User: The target is a DUF7079 domain-containing protein from Burkholderiales.

Target sequence: MLSEADVAARLPAWCALSELFVDTEFDDAARDRMADALRATGLPVATLDRILRDEVAPVFHANVFAGNWTGWTDDEVRRLVTAHLARQDGAVARLARPLRPLLHRVRMAGFEDDWNAVKARLAVPG

Starting antibody Fv, numbered sequentially along each chain: VH: EVQLVQSGGGLVKPGGSLRLSCAASGITISDYFMSWVRQAPGKGLEWVSVISTKGNTNYADSVKGRFTISRDNSKNTLYLQMNSLRAEDTAVYYCARIDLLGGILFYLDYWGQGTLVTVSS VL: DIQMTQSPSSLSASVGDRVTITCRASQSLAFGLNWYQQKPGKAPKLLIYAASSLQSGVPSRFSGSGSETEFTLTISSLHPDDFATYYCQQGVRPLRITFGQGTKVEIK

Modelled complex:
């Protein structure tokens, strides 16, 4: 399990990245806001990419299809992501591990351009 | 057999209001995402609104703030409340059931017969 | 929004012809594209979901193919009942549902 300090360090990234799954009107202002929030975390883009793949998308893509569309409070994000991470050492999750790249591709269908636009912003200083 | 039977259309002046109904049989509508889709005369399909199984809603920008999707589970009926109607809202309105595939894809598999709404002076 | 562009916008064909309609998405859908048929004065009817899966009761002369951004609906041998308008629709973002502009198939 992540420590309380590890959770606190990742929570801003989780909250920012979860916004990819809320609104299909992800305009330049929304992209700029997400990039600013993610830049403030101090995490490298490669780490943010792994956090999206392994920690955020599995949770919030599933929540879209469960009908949770209006966004999530910081407490909801913390609860949902930590519960997901707790399950990743289970037998079912271990057996499903080889399918993770395919599942990520399918989960990101329709969202990838928004994420790529945010990453492009993160690659530019300031 | 799944059926979606619509009612409540008609002629209304700009600025007026109408409520469309979509009565379902053969399914429990609260188990499904449900949607309204409209089609202006001679035009293509335009999404209007969606309601989730949890009652969360979303709207096309052109109707946001004026239209409200809702359902009455005791009557197994979906509604679209349309306020502040404009000439460009003139269309045939369809309700549709959304089915989910594997929690990752969706499609609209059953449709109502359509209800004409005409907004004209 | 995810935009879909169909081609052609309309076509004329004879009974027995092979008809092909293309849908291009503005971003990848993986396999999440659906096809609908609509006859004049009638509601749309789901034909194909998830790019290539036939809905129950749809004749086998209909088929779908493609993935990512390019998808095709094919009618192998056109029947009189197939003269209609066809729409593609993205099946990946249920919060903001979008359709292609339609392709009208008319009798020659």
């Amino acid at each position: 399990m992540l420590s309380e300090a590890d959770v606190a360090a990742r929570l801003p990234a989780w909250c920012a990245l979860s916004e990819l799954f809320v609104d299909t009107e992800f305009d330049d202002a929304a992209r700029d806001r997400m990039a600013d929030a993610l830049r403030a975390t101090g995490l490298p883009v490669a780490t943010l990419d792994r956090i999206l793949r392994d920690e955020v998308a599995p949770v919030f893509h599933a929540n879209v299809f469960a009908g949770n569309w209006t966004g999530w409070t910081d407490d909801e994000v913390r609860r949902l992501v930590t519960a997901h991470l707790a399950r990743q050492d289970g037998a079912v999750a271990r057996l499903a591990r080889p399918l993770r790249p395919l599942l990520h591709r399918v989960r990101m269908a329709g969202f990838e351009d928004d994420w790529n636009a945010v990453k492009a912003r993160l690659a530019v200083p300031g | 057999e799944v059926q979606l039977v619509q009612s409540g259309g008609g002629l209304v002046k700009p600025g007026g209001s109408l409520r469309l109904s979509c009565a379902a049989s053969g399914i429990t509508i609260s188990d499904y995402f449900m949607s309204w889709v409209r089609q202006a005369p001679g035009k293509g399909l335009e999404w209007v609104s969606v309601i989730s199984t949890k009652g969360n809603t979303n709207y096309a920008d052109s109707v946001k703030g004026r239209f409200t999707i809702s359902r009455d589970n005791s009557k197994n009926t979906l509604y679209l409340q349309m306020n502040s109607l404009r000439a460009e809202d003139t269309a045939v309105y369809y309700c549709a059931r959304i089915d989910l595939l594997g929690g990752i894809l969706f499609y609209l598999d059953y449709w109502g017969q359509g209800t004409l709404v005409t907004v004209s002076s | 929004d995810i935009q879909m562009t169909q081609s052609p916008s309309s076509l004329s064909a004879s009974v027995g012809d092979r008809v092909t309609i293309t849908c291009r998405a503005s971003q990848s859908l993986a396999f999440g594209l659906n096809w609908y048929q609509q006859k004049p004065g009638k509601a749309p009817k789901l034909l194909i979901y998830a790019a290539s899966s036939l809905q129950s009761g749809v004749p086998s002369r209909f088929s779908g193919s493609g993935s990512e951004t390019e998808f095709t609906l094919t009618i192998s041998s056109l029947h009189p009942d197939d003269f209609a308008t066809y729409y593609c629709q993205q099946g990946v973002r249920p919060l903001r549902i979008t359709f292609g502009q339609g392709t009208k198939v008319e009798i020659k």

Reply: Every structure and outcome here is predicted by a model, with no binding measured.

User: Is the variant with heavy-chain L100N and light-chain R93G worth pursuing?

Reply: No, it is predicted to bind far worse. Originally, heavy-chain Leu100 rests against target Phe65, while light-chain Arg93 hydrogen-bonds to the target's Gly110 backbone, touches Phe111 and pairs with Asp114. The variant cannot be placed reliably. Losing either hydrophobic packing or the arginine's reach could be responsible.

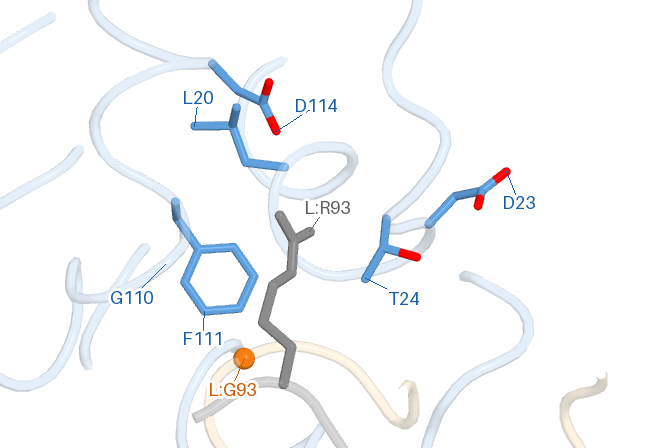
Light-chain R93G overlaid on the earlier pose, old side chain gray and new orange, with target Gly110, Phe111 and Asp114 in blue. These views use one predicted model apiece and draw its polar contacts as dashes; some don't hold up in repeat predictions, and the text doesn't count them.

User: With heavy-chain S52D and light-chain L95R, does the antibody outperform the starting design?

Reply: No, it is predicted to underperform, with no dependable pose. Both original residues touch target Trp69, and heavy-chain Ser52 hydrogen-bonds to the target's Gly67 backbone. Charge may suit this patch poorly, though neither substitution is isolated.

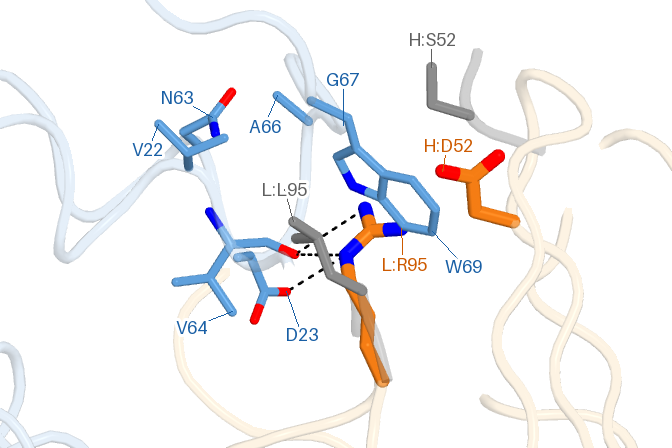
Heavy-chain S52D and light-chain L95R near target Val64, Gly67 and Trp69.

User: Good or bad for binding: light-chain Q27R with S28G?

Reply: Good, by prediction, and this becomes the current lead. Light-chain Gln27 touches target Gly110 and Asp113; arginine hydrogen-bonds to the Gly110 backbone and forms a salt bridge with Asp114, despite approaching the target's positive Arg31. Light-chain Gly28 keeps serine's backbone hydrogen bond to Gly110. Either substitution could supply the gain.

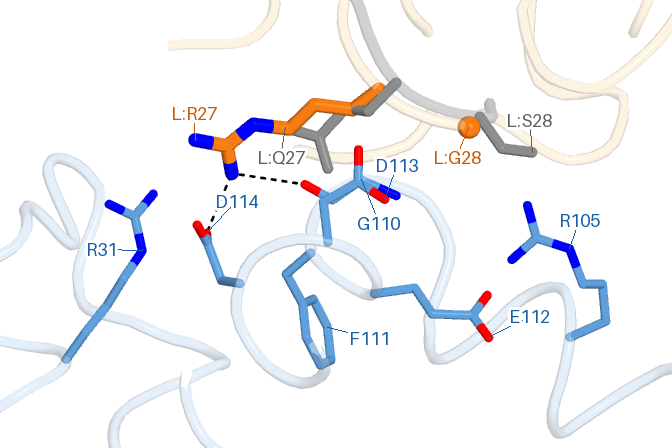
Light-chain Q27R and S28G near target Arg31, Gly110, Asp113 and Asp114.

User: How does light-chain L95M look?

Reply: Poor; predicted binding deteriorates sharply. In the current lead, the leucine nestles against target Val22, Thr24 and Trp69, whereas methionine leaves the docking uncertain. A branched side chain may fit better than a longer, flexible one.

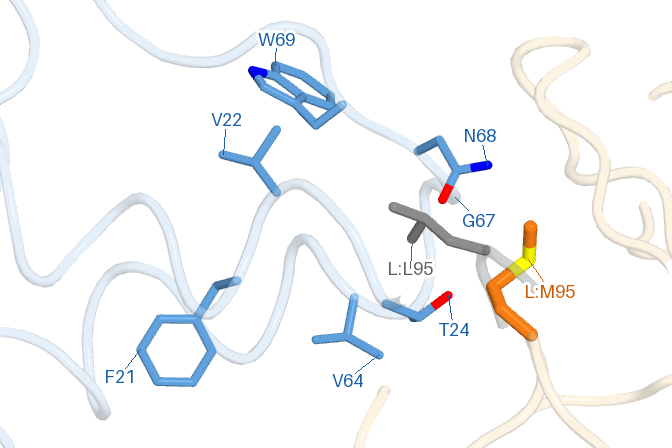
Light-chain L95M beside target Val22, Thr24 and Trp69.

User: What is the predicted effect of heavy-chain F33M?

Reply: Decline. Methionine retains target Phe65 and Trp69 but loses Gly67, and a new hydrogen bond from light-chain Arg93 to the target's Thr24 backbone does not compensate. The flat ring probably covers this aromatic patch better.

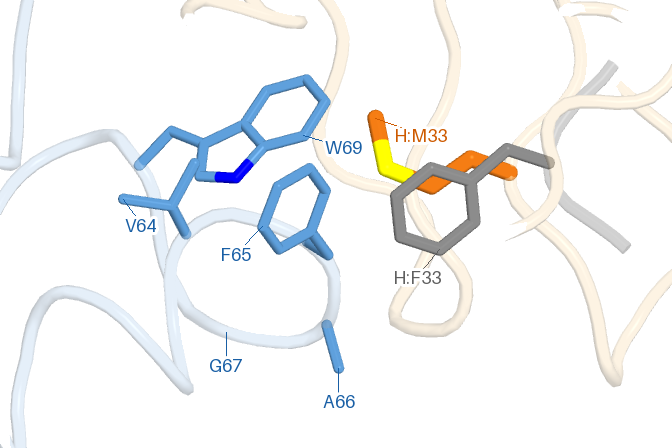
Heavy-chain F33M with target Phe65, Gly67 and Trp69.

User: Is heavy-chain L100F worth pursuing?

Reply: No, modelled binding is much worse. Leucine contacts target Phe65, but phenylalanine yields no trustworthy arrangement. The site may lack room for another rigid ring.

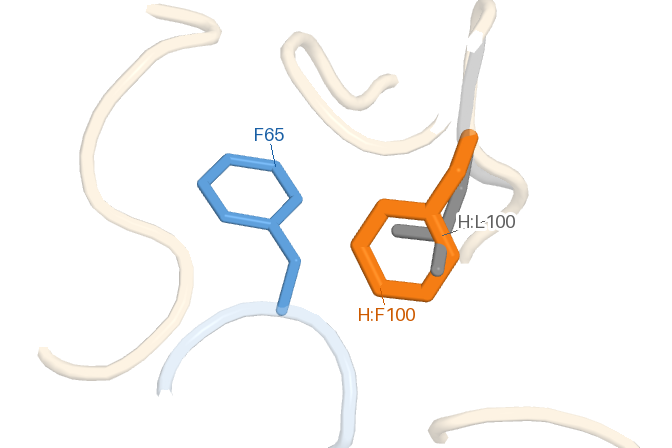
Heavy-chain L100F beside target Phe65.

User: Does light-chain R93V outperform the current lead?

Reply: No, it is predicted to underperform badly. The arginine touches target Phe111 in the current lead, and valine touches both Phe111 and Gly110. Light-chain Arg27 gains a salt bridge to target Asp113, while light-chain Leu95 trades target Thr24 for Asp23. These contacts do not explain so large a drop.

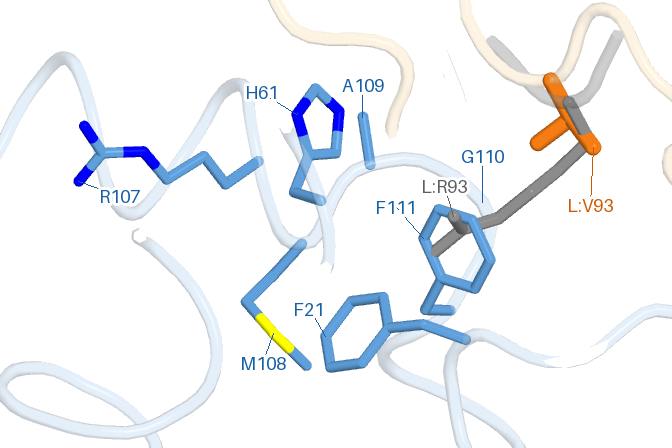
Light-chain R93V near target Gly110 and Phe111.

User: Good or bad: light-chain R27P with G28W?

Reply: Neither; predicted binding is about the same, so the current lead stays. Proline touches target Gly110 and Asp113 but gives up arginine's hydrogen bond and salt bridge. Tryptophan keeps the backbone bond to target Gly110 and spreads across Arg105, Met108, Ala109 and Glu112. Gains and losses may cancel in this step.

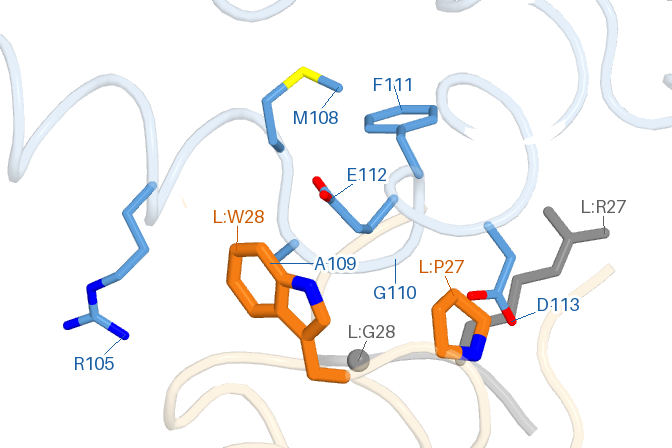
Light-chain R27P and G28W with target Arg105, Met108, Gly110 and Asp113.

User: How do heavy-chain S52R and I104L look together?

Reply: Poor; computed binding falls steeply, and no reliable pose emerges. Beforehand, the serine sits against target Gly67 and Trp69, and the isoleucine against target His61 and Val106. Arginine may be too bulky for serine's place, but this step cannot separate the substitutions.

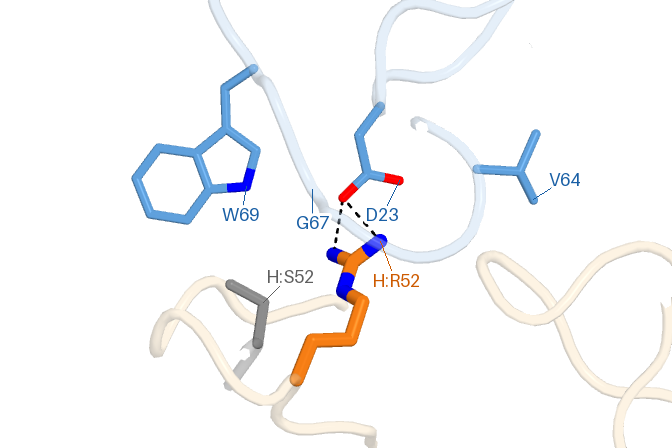
Heavy-chain S52R near target Gly67 and Trp69.

User: A verdict on the predicted consequence of light-chain P94K?

Reply: Decline, and a large one. Proline lies against target Phe65, while the lysine variant has no convincing placement. A charge is probably unwelcome beside that nonpolar ring.

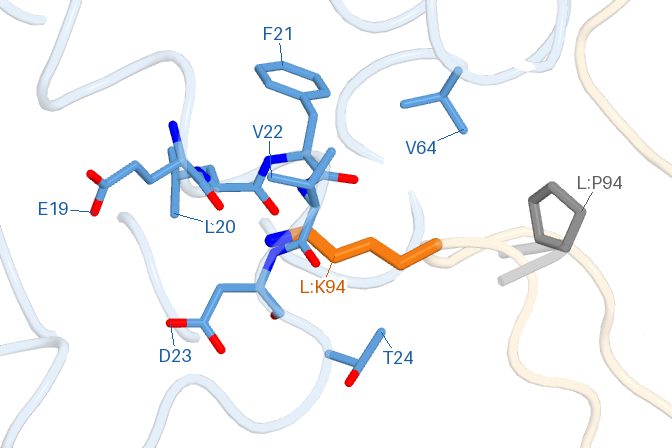
Light-chain P94K overlaid on the earlier pose, near target Phe21, Asp23 and Val64.

User: Is heavy-chain S52N worth pursuing?

Reply: No, it is expected to bind far worse. Serine's hydrogen bond to the target's Gly67 backbone gives way to an uncertain pose. Asparagine is neutral, so size or hydrogen-bond geometry may be the problem, which would also fit the aspartate and arginine variants.

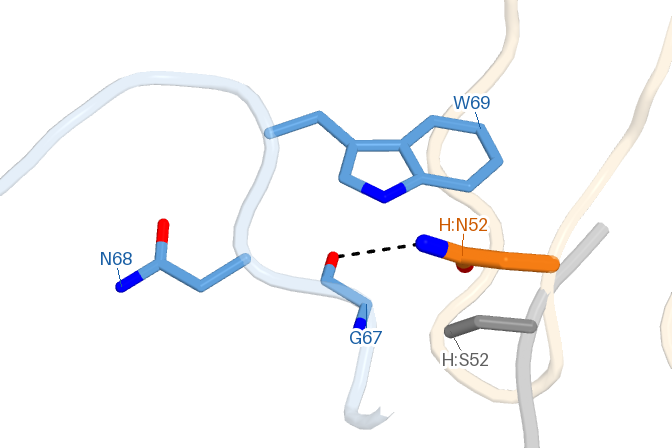
Heavy-chain S52N beside target Gly67, Asn68 and Trp69.

User: Does light-chain P94I outperform the current lead?

Reply: Yes, it is predicted to outperform it, and takes its place. Both proline and isoleucine contact target Phe65, so no new partner explains the gain. Isoleucine may fit the ring more snugly or relax the loop while, unlike lysine, staying nonpolar.

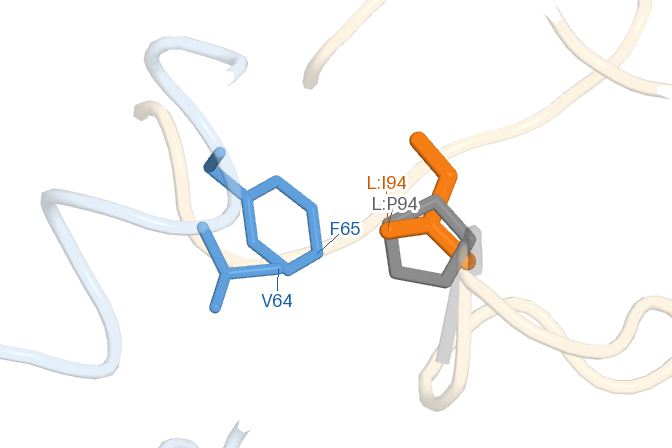
Light-chain P94I with target Val64 and Phe65.

User: Good or bad: heavy-chain I104L with light-chain R27Q?

Reply: Good, according to the prediction, and both carry forward. Leucine keeps target Val106 but loses His61. The restored glutamine touches target Gly110 and Asp113, giving up the hydrogen bond and the Asp114 salt bridge but avoiding the like charge of Arg31. Reduced repulsion or leucine's shape could be responsible.

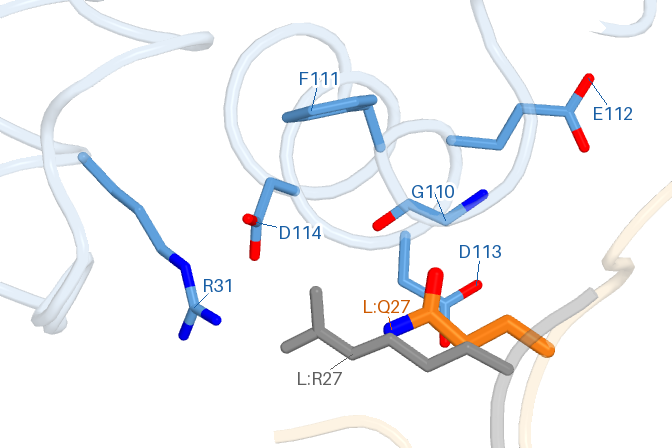
Light-chain R27Q near target Arg31, Gly110, Asp113 and Asp114.

User: How do heavy-chain F33M and G102L look?

Reply: Unremarkable, with predicted binding essentially unchanged, so neither is kept. Methionine holds target Phe65 and Trp69 but loses Ala66 and Gly67. Heavy-chain position 102 makes no consistent contact as either residue. Why methionine's earlier penalty disappears is unclear from the contacts.

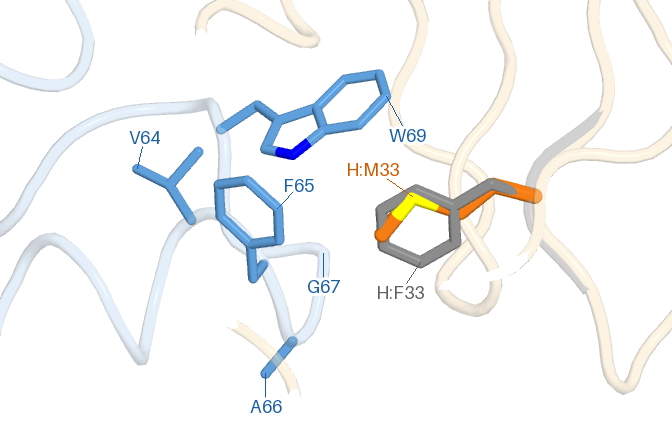
Heavy-chain F33M with target Phe65, Ala66, Gly67 and Trp69.

User: What is predicted for light-chain L95M on the current lead?

Reply: Decline, so leucine stays. Methionine keeps target Val64 and Trp69 and reaches Asp23 and Phe111, but loses Thr24. Light-chain Arg96 also leaves target Thr24, and light-chain Arg93 loses its packing against target Gly110, suggesting that methionine unsettles its loop.

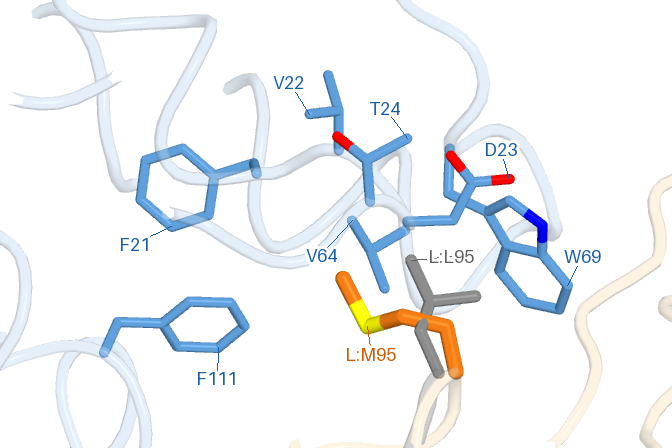
Light-chain L95M among target Asp23, Thr24, Val64, Trp69 and Phe111.

User: Which design is best overall?

Reply: The one carrying heavy-chain I104L and light-chain S28G and P94I. It has a confidently modelled interface and is predicted to bind far better than the start.

Final sequence: VH: EVQLVQSGGGLVKPGGSLRLSCAASGITISDYFMSWVRQAPGKGLEWVSVISTKGNTNYADSVKGRFTISRDNSKNTLYLQMNSLRAEDTAVYYCARIDLLGGLLFYLDYWGQGTLVTVSS VL: DIQMTQSPSSLSASVGDRVTITCRASQGLAFGLNWYQQKPGKAPKLLIYAASSLQSGVPSRFSGSGSETEFTLTISSLHPDDFATYYCQQGVRILRITFGQGTKVEIK

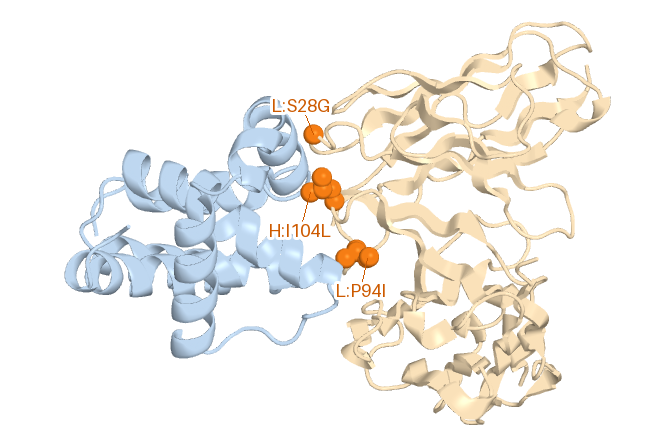
The whole final complex, target pale blue and antibody pale orange, with side chains that differ from the start as orange spheres.

User: What does this target want from a binder?

Reply: The predictions favor closely fitted hydrophobic side chains around target Phe65 and Trp69. Heavy-chain Phe33 spans both, heavy-chain Leu100 and Phe106 meet Phe65, and light-chain Leu95 meets Trp69. Isoleucine is preferred at light-chain 94, although its Phe65 contact is not evident in the final model. Heavy-chain 52 favors a small serine, which joins heavy-chain Asn56 in hydrogen-bonding to the target's Gly67 backbone.

At a second patch, heavy-chain Leu104 covers target Val106, while light-chain Arg93 and the Gly28 backbone hydrogen-bond to target Gly110. Light-chain 27 and 28 appear tolerant, and a salt bridge from 27 is dispensable.

The predictions argue against larger residues at heavy-chain 52, phenylalanine at heavy-chain 100 and, in the light chain, valine at 93, lysine at 94 or methionine at 95.